Biochemist: The target is methylated-DNA--[protein]-cysteine S-methyltransferase from a Planctomycetota bacterium, possibly a single domain: MDLDQFCLRHRLGPAKEVELARNRVQLSQLPEYLAGRRTVFDLPLDLTGTPFQRRCWQALLQIPFGETCTYAQLACALGMAPGAARAVGQANGANPVPVIVPCHRVVASVGLGGYAGGLDLKRRLLELEGVSPHTL

The starting nanobody, numbered sequentially along the chain, is: QVQLVESGGGLVQPGGSLRLSCAASGSFSSAFGVGWYRQAPGEQRESVASMLNKGYINYADSVKGRFTISRDNAKNTVALQMNSLKPEDTAVYYCHAFKFGQGSGREYWGQGTQVTVSS

This is the structural model for those sequences.
């Protein structure tokens, strides 16, 4: 998947384009990731959102390439009750910089859960990262 | 497979301190998130403190400033230092760990240790 297809599939609008443009000098890393040559992004990020959204997105950054966790596990990492999984899922859906902030690495206890770019794209990203087909 | 065993619980007077320890049979390497939960009779289990392997730490508002989570990877232990204890801290305390993984991952729970704060 090239950069133009990525932006189209994630439906990056004007506000998201401004956020992505602020990080444009570093976007050379995304083509390297999509080609399987990069596993870690080294980018300065300025993420705009509610305090809760920002806490969620910073916790997402802790999930390693090729690893996943559940929404309930992410809620626990945020110091919340396991029942807060729905609120975590909503914050994941509001992620302004998909892939770079790796919301695709969060899955349901059964199945993929949701993804703003569609579940086919989520599965392809996880497969790119070496996630087993048996768990997708 | 990781097994977790808590220790350090007991009876303490209000204002006192306790140090809970959790020993793991496996490594608490950078692949594990760790934490402490508690459950009082008739209540739901709640998060007390959590730590990701990169030092991302969260505390429940009710314990912030009084409790400190720490880990010692060389000893495969996680600790909870509890200061200025209050009667409302009375609960069974559980050590929790999870490993990031493909699919749902793996979660590990200790059997719990009782903490009682009574005047």
């Amino acid at each position: 998947m090239d950069l133009d297809q990525f932006c189209l599939r994630h439906r990056l609008g004007p506000a998201k384009e401004v956020e992505l443009a602020r990080n444009r000098v570093q976007l050379s890393q995304l083509p390297e990731y999509l080609a399987g040559r990069r596993t870690v992004f080294d980018l300065p990020l300025d993420l705009t959102g509610t305090p809760f959204q920002r806490r969620c997105w910073q916790a997402l950054l802790q999930i390693p390439f090729g690893e996943t966790c559940t929404y309930a596990q992410l809620a626990c990492a945020l110091g919340m009750a396991p029942g807060a999984a729905r609120a975590v899922g909503q914050a994941n859906g509001a992620n302004p910089v998909p892939v770079i902030v790796p919301c695709h690495r969060v899955v349901a206890s059964v199945g993929l859960g949701g993804y703003a770019g569609g579940l086919d794209l989520k599965r392809r990203l996880l497969e790119l990262e070496g996630v087993s087909p048996h768990t997708l | 497979q990781v097994q977790l065993v808590e220790s350090g619980g007991g009876l303490v007077q209000p204002g006192g301190s306790l140090r809970l320890s959790c020993a793991a049979s496996g490594s608490f390497s950078s692949a594990f998130g760790v934490g402490w939960y508690r459950q009082a009779p008739g209540e739901q289990r709640e998060s007390v403190a959590s730590m990701l392997n990169k030092g991302y730490i969260n505390y429940a508002d009710s314990v912030k400033g009084r409790f400190t989570i720490s880990r010692d990877n060389a000893k495969n232990t996680v600790a909870l230092q509890m200061n200025s204890l209050k009667p409302e801290d009375t609960a069974v305390y559980y050590c929790h760990a999870f490993k990031f993984g493909q699919g749902s991952g793996r979660e590990y729970w200790g059997q719990g240790t009782q903490v009682t704060v009574s005047s």

Structural biologist: None of these binders has been made or tested; structures and binding effects alike are computed.

Biochemist: What does F100H/S104L do in the binder's CDR3?

Structural biologist: F100 rests against the target's I63, P64, E67 and C69, while the S104 backbone hydrogen-bonds to target Q73. The design is predicted to bind much more weakly. No reliable pose emerges, though polar histidine may suit that partly hydrophobic patch poorly.

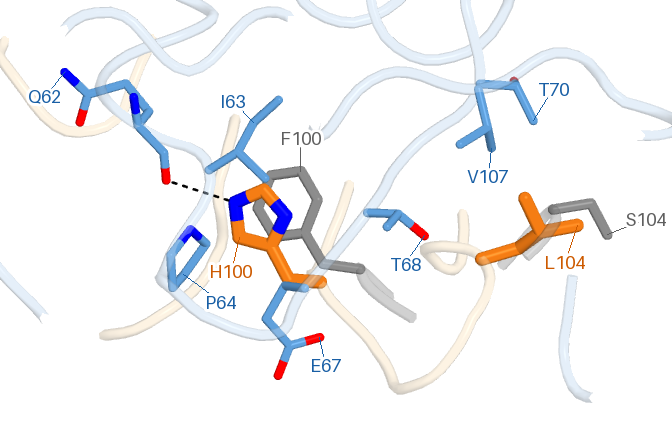
F100H/S104L near target I63, P64, E67 and T68, with old side chains gray, new ones orange and target residues blue. Throughout, dashed lines are the polar contacts of just the one model drawn; some don't hold up in repeat predictions, and the text doesn't count them.

Biochemist: And K54D/F100L?

Structural biologist: K54, in CDR2, grazes target Q62, and F100 covers the I63 patch. Predicted binding is tighter, making this the baseline. D54 forms a salt bridge with target R55, and the smaller L100 retains I63 and E67. Pairing opposite charges plausibly helps, but the edits aren't tested separately.

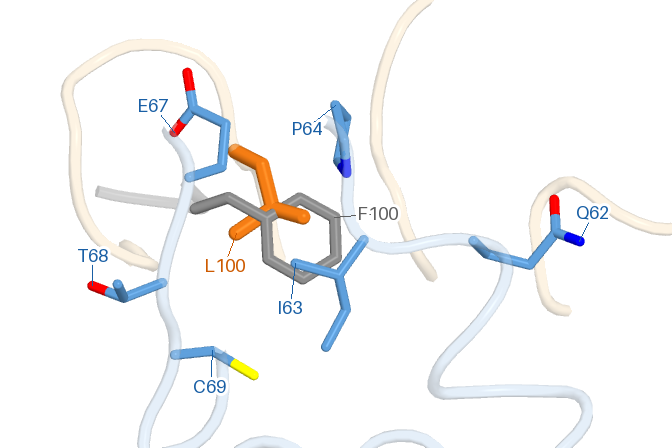
F100L beside target I63, P64, E67 and C69.

Biochemist: How about F98L/Q102R/S104R, all in CDR3?

Structural biologist: F98 contacts target C69 and Q73, the Q102 backbone bonds to E67, and S104 only brushes E67 and T68. This design is predicted to bind much more tightly and becomes the baseline. L98 keeps Q73, and R102 hydrogen-bonds to the backbone of target E129 and G130. R104 lies along T70, V107, S109 and L136, bonding to the backbone of A108, S109 and G111. Arginine's reach and multiple donors probably suit these loop carbonyls.

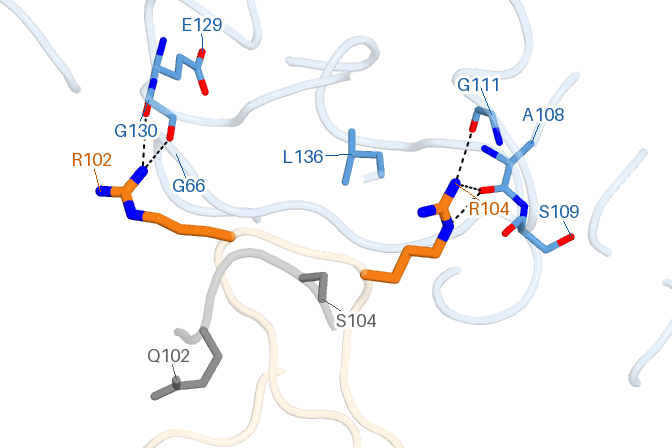
S104R and Q102R with target A108, S109, G111, E129 and G130.

Biochemist: What happens with L52F/G105R?

Structural biologist: L52, in CDR2, sits against the target's helical A77, and the G105 backbone bonds to Q73. Much weaker binding is predicted. The pose is uncertain; either larger side chain could crowd a close approach.

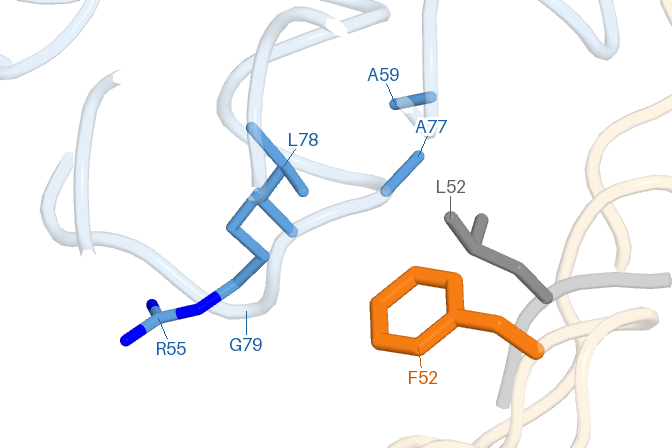
L52F near target A59, A77 and L78.

Biochemist: And L98F/L100E/R102Y?

Structural biologist: L98 touches target Q73, L100 covers I63, E67 and C69, and R102 bonds to E129 and G130. The prediction is far weaker binding, without a dependable pose. A carboxylate beside I63 and acidic E67 may be costly, as may losing arginine's donors.

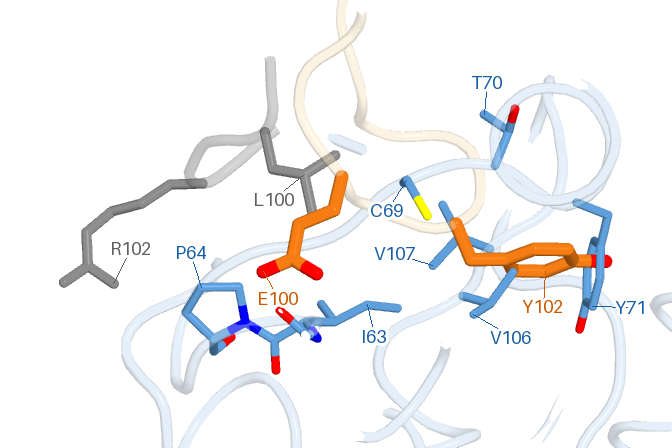
R102Y and L100E overlaid on the earlier design's pose, near target I63, P64, C69 and V107.

Biochemist: What about N53R/G103Y/R104G?

Structural biologist: N53, in CDR2, skims target Q62, the G103 backbone bonds to T68, and R104 holds the A108–G111 loop. It is predicted to bind about as tightly, so the baseline stays. R53 contacts Q62, G104 bonds to T68, and Y103 lies against V131, S132, T135 and L136, bonding to the S132 backbone. These gains may offset the lost arginine contacts.

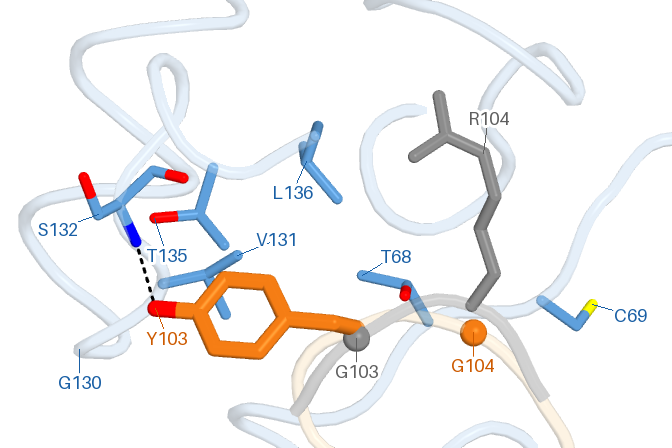
R104G and G103Y with target T68, V131, S132, T135 and L136.

Biochemist: What does G101H/G105Y give?

Structural biologist: G101 pairs backbone to backbone with target T68, and the G105 backbone bonds to Q73. Modelled binding is much weaker. No pose can be trusted, but rings may not fit where CDR3 hugs the target.

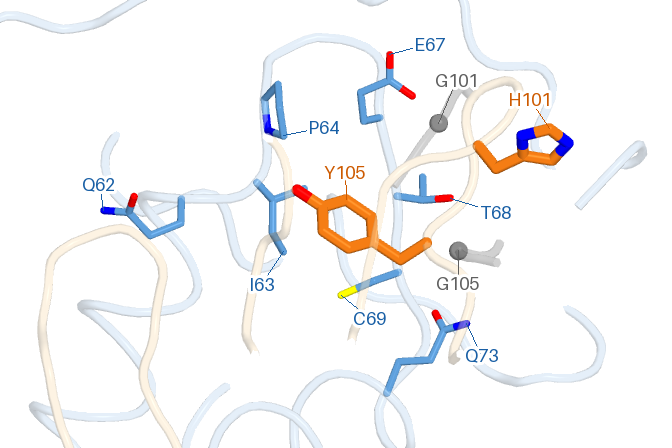
G105Y and G101H near target E67, T68, C69 and Q73.

Biochemist: And L100F/R106L?

Structural biologist: L100 covers target I63, E67 and C69, while R106 scarcely meets Q73. The pair is predicted to bind more weakly. F100 adds Q62 and P64, L106 remains peripheral, and the binder's F32 trades I63 for A59. The ring may displace F32, but the contacts don't clearly explain the loss.

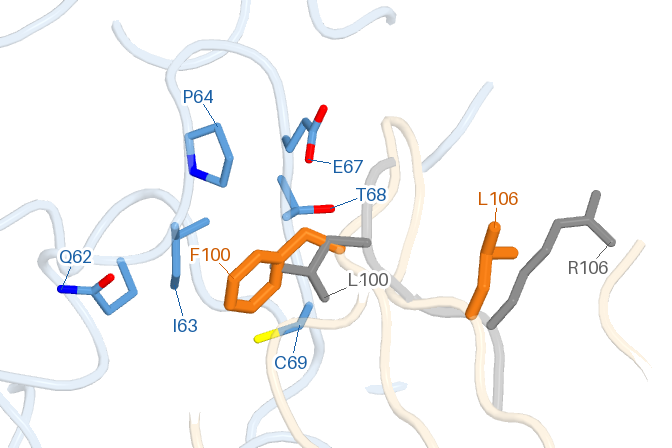
L100F and R106L, with target Q62, I63, P64, E67 and C69.

Biochemist: How does Y56R/R102K/G105R fare?

Structural biologist: Y56, in CDR2, leans on target R55 and L78; R102 bonds to E129 and G130, and G105 to Q73. Predicted binding weakens sharply. R56 turns to Q58, K102 makes little contact, and R105 lies along T68, C69, T70 and Q73. The D54 salt bridge disappears, as do the bonds from G101 and G103 to T68, suggesting that R105 pushes the loop aside.

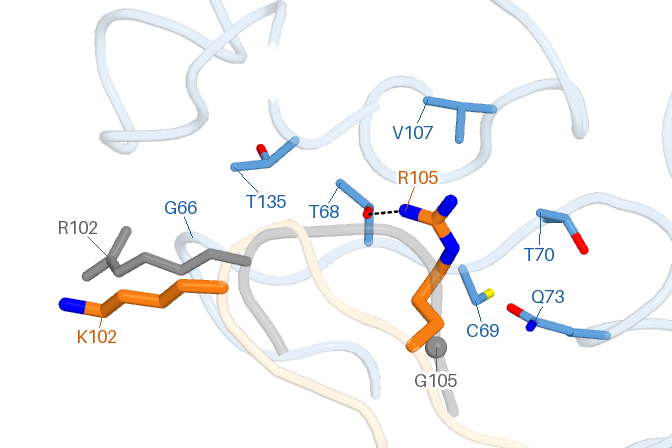
G105R and R102K with target G66, T68, C69, T70 and Q73.

Biochemist: And Y56A/L100P?

Structural biologist: Y56 spans target R55 and L78, and L100 sits on the I63 patch. This is predicted to bind far more weakly. A56 has no lasting contact, P100 trades C69 for P64, and R102 loses E129. Alanine is probably too short, and proline may distort CDR3.

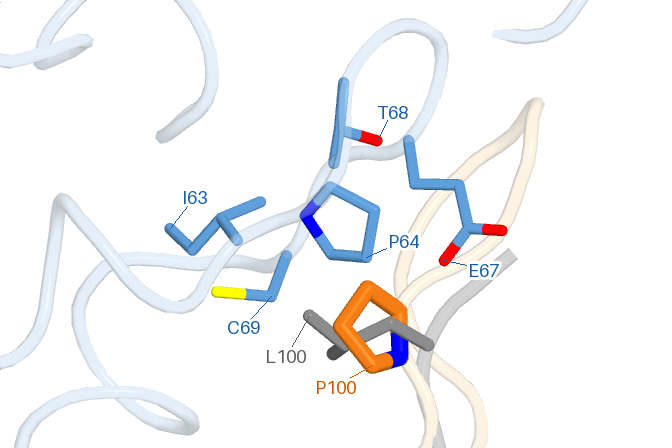
L100P beside target I63, P64, E67 and C69.

Biochemist: What about L100I/R104S/G105Y?

Structural biologist: L100 contacts the target's I63 patch, R104 the A108–G111 loop, and G105 bonds to Q73. Binding is expected to be much weaker, and the docking is unresolved. Serine lacks arginine's reach, and tyrosine may crowd position 105.

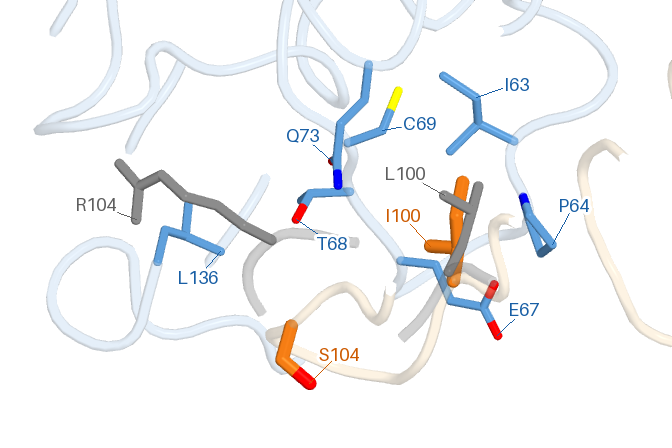
R104S and L100I near target I63, E67, T68 and L136.

Biochemist: And L98Y/L100I?

Structural biologist: L98 rests on target Q73, and L100 on I63, E67 and C69. A large weakening is predicted, with no credible pose to explain it. Tyrosine's hydroxyl or isoleucine's branching near the backbone might fit poorly.

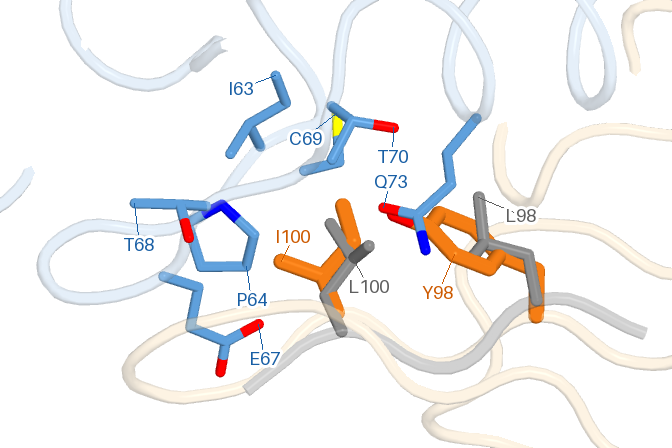
L100I and L98Y near target I63, E67, C69 and Q73.

Biochemist: What does H96I/G105D do?

Structural biologist: H96, at the base of CDR3, hardly reaches target C76, and the G105 backbone bonds to Q73. The design is predicted to bind much more weakly. I96 stays marginal, D105 finds no stable partner, and G101 and G103 lose their T68 bonds. Every replacement of G105 accompanies a large loss, suggesting little room there, though none is tested alone.

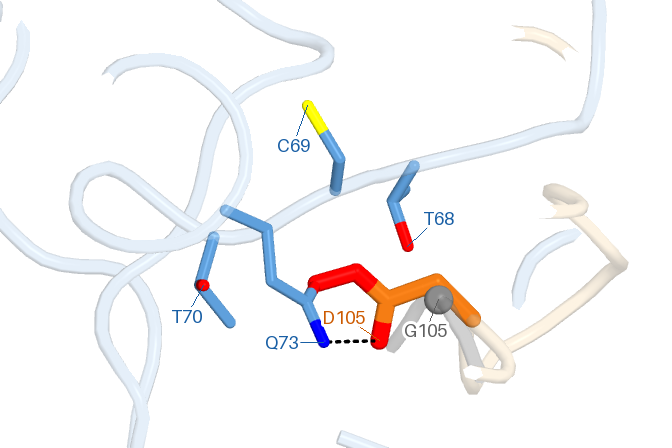
G105D near target T68, C69, T70 and Q73.

Biochemist: How about D54N/L98Q?

Structural biologist: D54 pairs with target R55 and touches Q62, while L98 contacts Q73. Far weaker binding is the prediction. Neutral N54 keeps Q62 but loses the salt bridge, a likely cost. Q98 bonds to the Q73 backbone, and the binder's framework Y37 stops packing against C76.

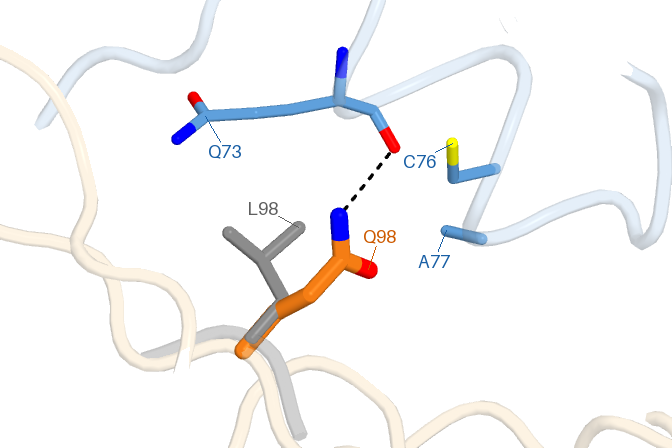
L98Q with target Q73, C76 and A77.

Biochemist: And L98Q/G103E?

Structural biologist: L98 touches target Q73, and the G103 backbone bonds to T68. This one is predicted to bind more weakly. Q98 bonds to the backbone of Q73 and A77, E103 touches T135, and Y37 again loses its C76 packing. The milder loss with D54 intact fits a useful salt bridge, although G103E complicates that comparison.

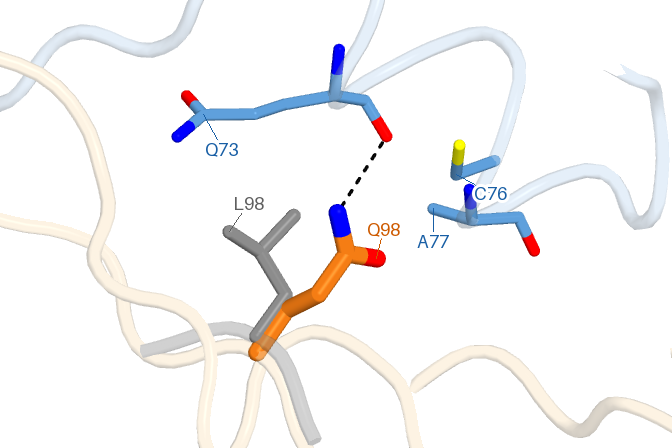
L98Q beside target Q73, C76 and A77.

Biochemist: What happens with Y56H/R104L?

Structural biologist: Y56 lies on target R55 and L78, and R104 bonds to A108, S109 and G111. Predicted binding is weaker. H56 only grazes R55, and L104 retains just T70. Both probably give up useful reach, and leucine's side chain cannot donate hydrogen bonds.

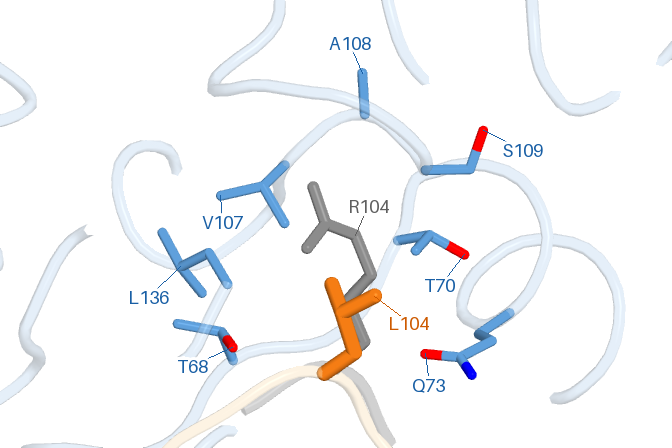
R104L with target T70, V107, A108 and S109.

Biochemist: And G101N/R104N/G105W?

Structural biologist: G101 bonds to target T68, R104 to the A108–G111 loop, and G105 to Q73. It is predicted to bind much more weakly. With no convincing pose, crowding by tryptophan and asparagine's short reach at 104 are only possibilities.

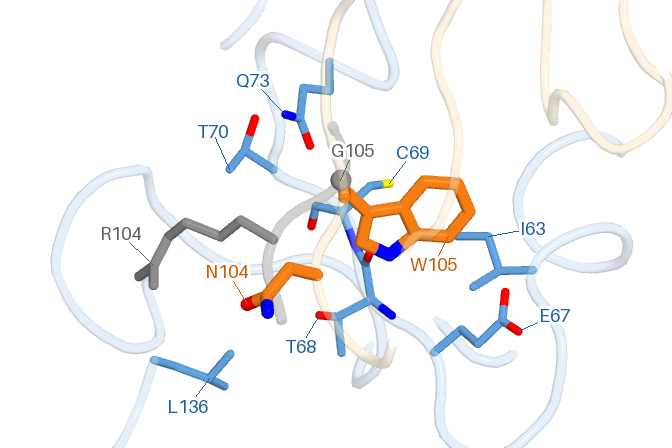
R104N and G105W overlaid on the earlier design's pose, near target T68, T70, Q73 and L136.

Biochemist: What about G101T/G103D?

Structural biologist: Both glycines bond to target T68 through their backbones. The design is predicted to bind more tightly and becomes the baseline. T101 preserves its T68 bond, while D103 contacts S132 and H134 and hydrogen-bonds to T135. R102 gains a backbone pairing with S132, and the R104 backbone bonds to T68. The edits may together settle CDR3 against the target's C-terminal segment.

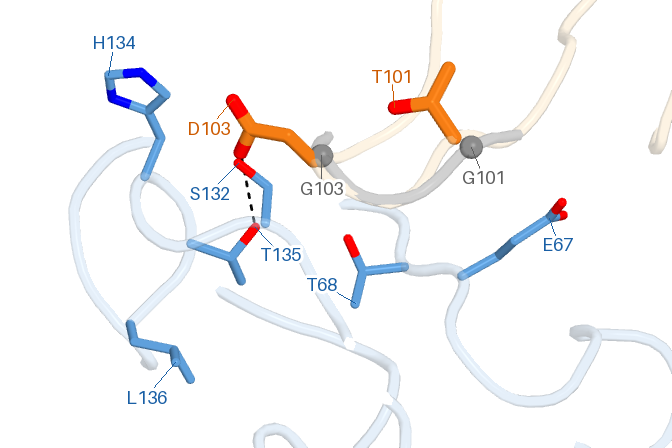
G103D and G101T with target T68, S132, H134 and T135.

Biochemist: Which design is best overall?

Structural biologist: The one carrying K54D/F98L/F100L/G101T/Q102R/G103D/S104R, which has a confident modelled interface and is predicted to bind much more tightly than the start: QVQLVESGGGLVQPGGSLRLSCAASGSFSSAFGVGWYRQAPGEQRESVASMLNDGYINYADSVKGRFTISRDNAKNTVALQMNSLKPEDTAVYYCHALKLTRDRGREYWGQGTQVTVSS

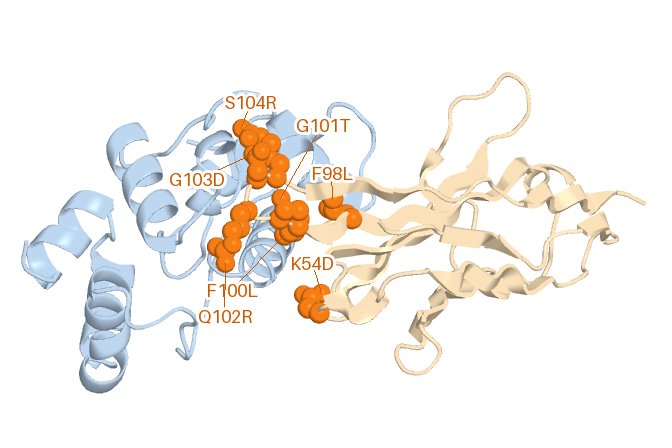
The final complex, target pale blue and binder pale orange, with side chains that differ from the start as orange spheres.

Biochemist: What does this target want from a binder?

Structural biologist: On the target's helices, the predictions favor an acid at binder position 54 facing R55, tyrosine at 56 across R55 and L78, and hydrophobic F32 and L52 against A77, whose backbone bonds to S50. Leucines suit 98, against Q73, and 100, against the I63 patch.

Along the target's loops, they favor CDR3 backbone bonds to T68, with a compact residue at 101 and glycine at 105. Arginines at 102 and 104 reach the backbone of E129–G130 and A108–G111, and aspartate at 103 meets T135.

They disfavor side chains at 105, polar residues at 98 or 100, neutralizing D54, and shortening 56, or 104 without compensating contacts. Since the edits come in groups, each single-position preference remains an inference.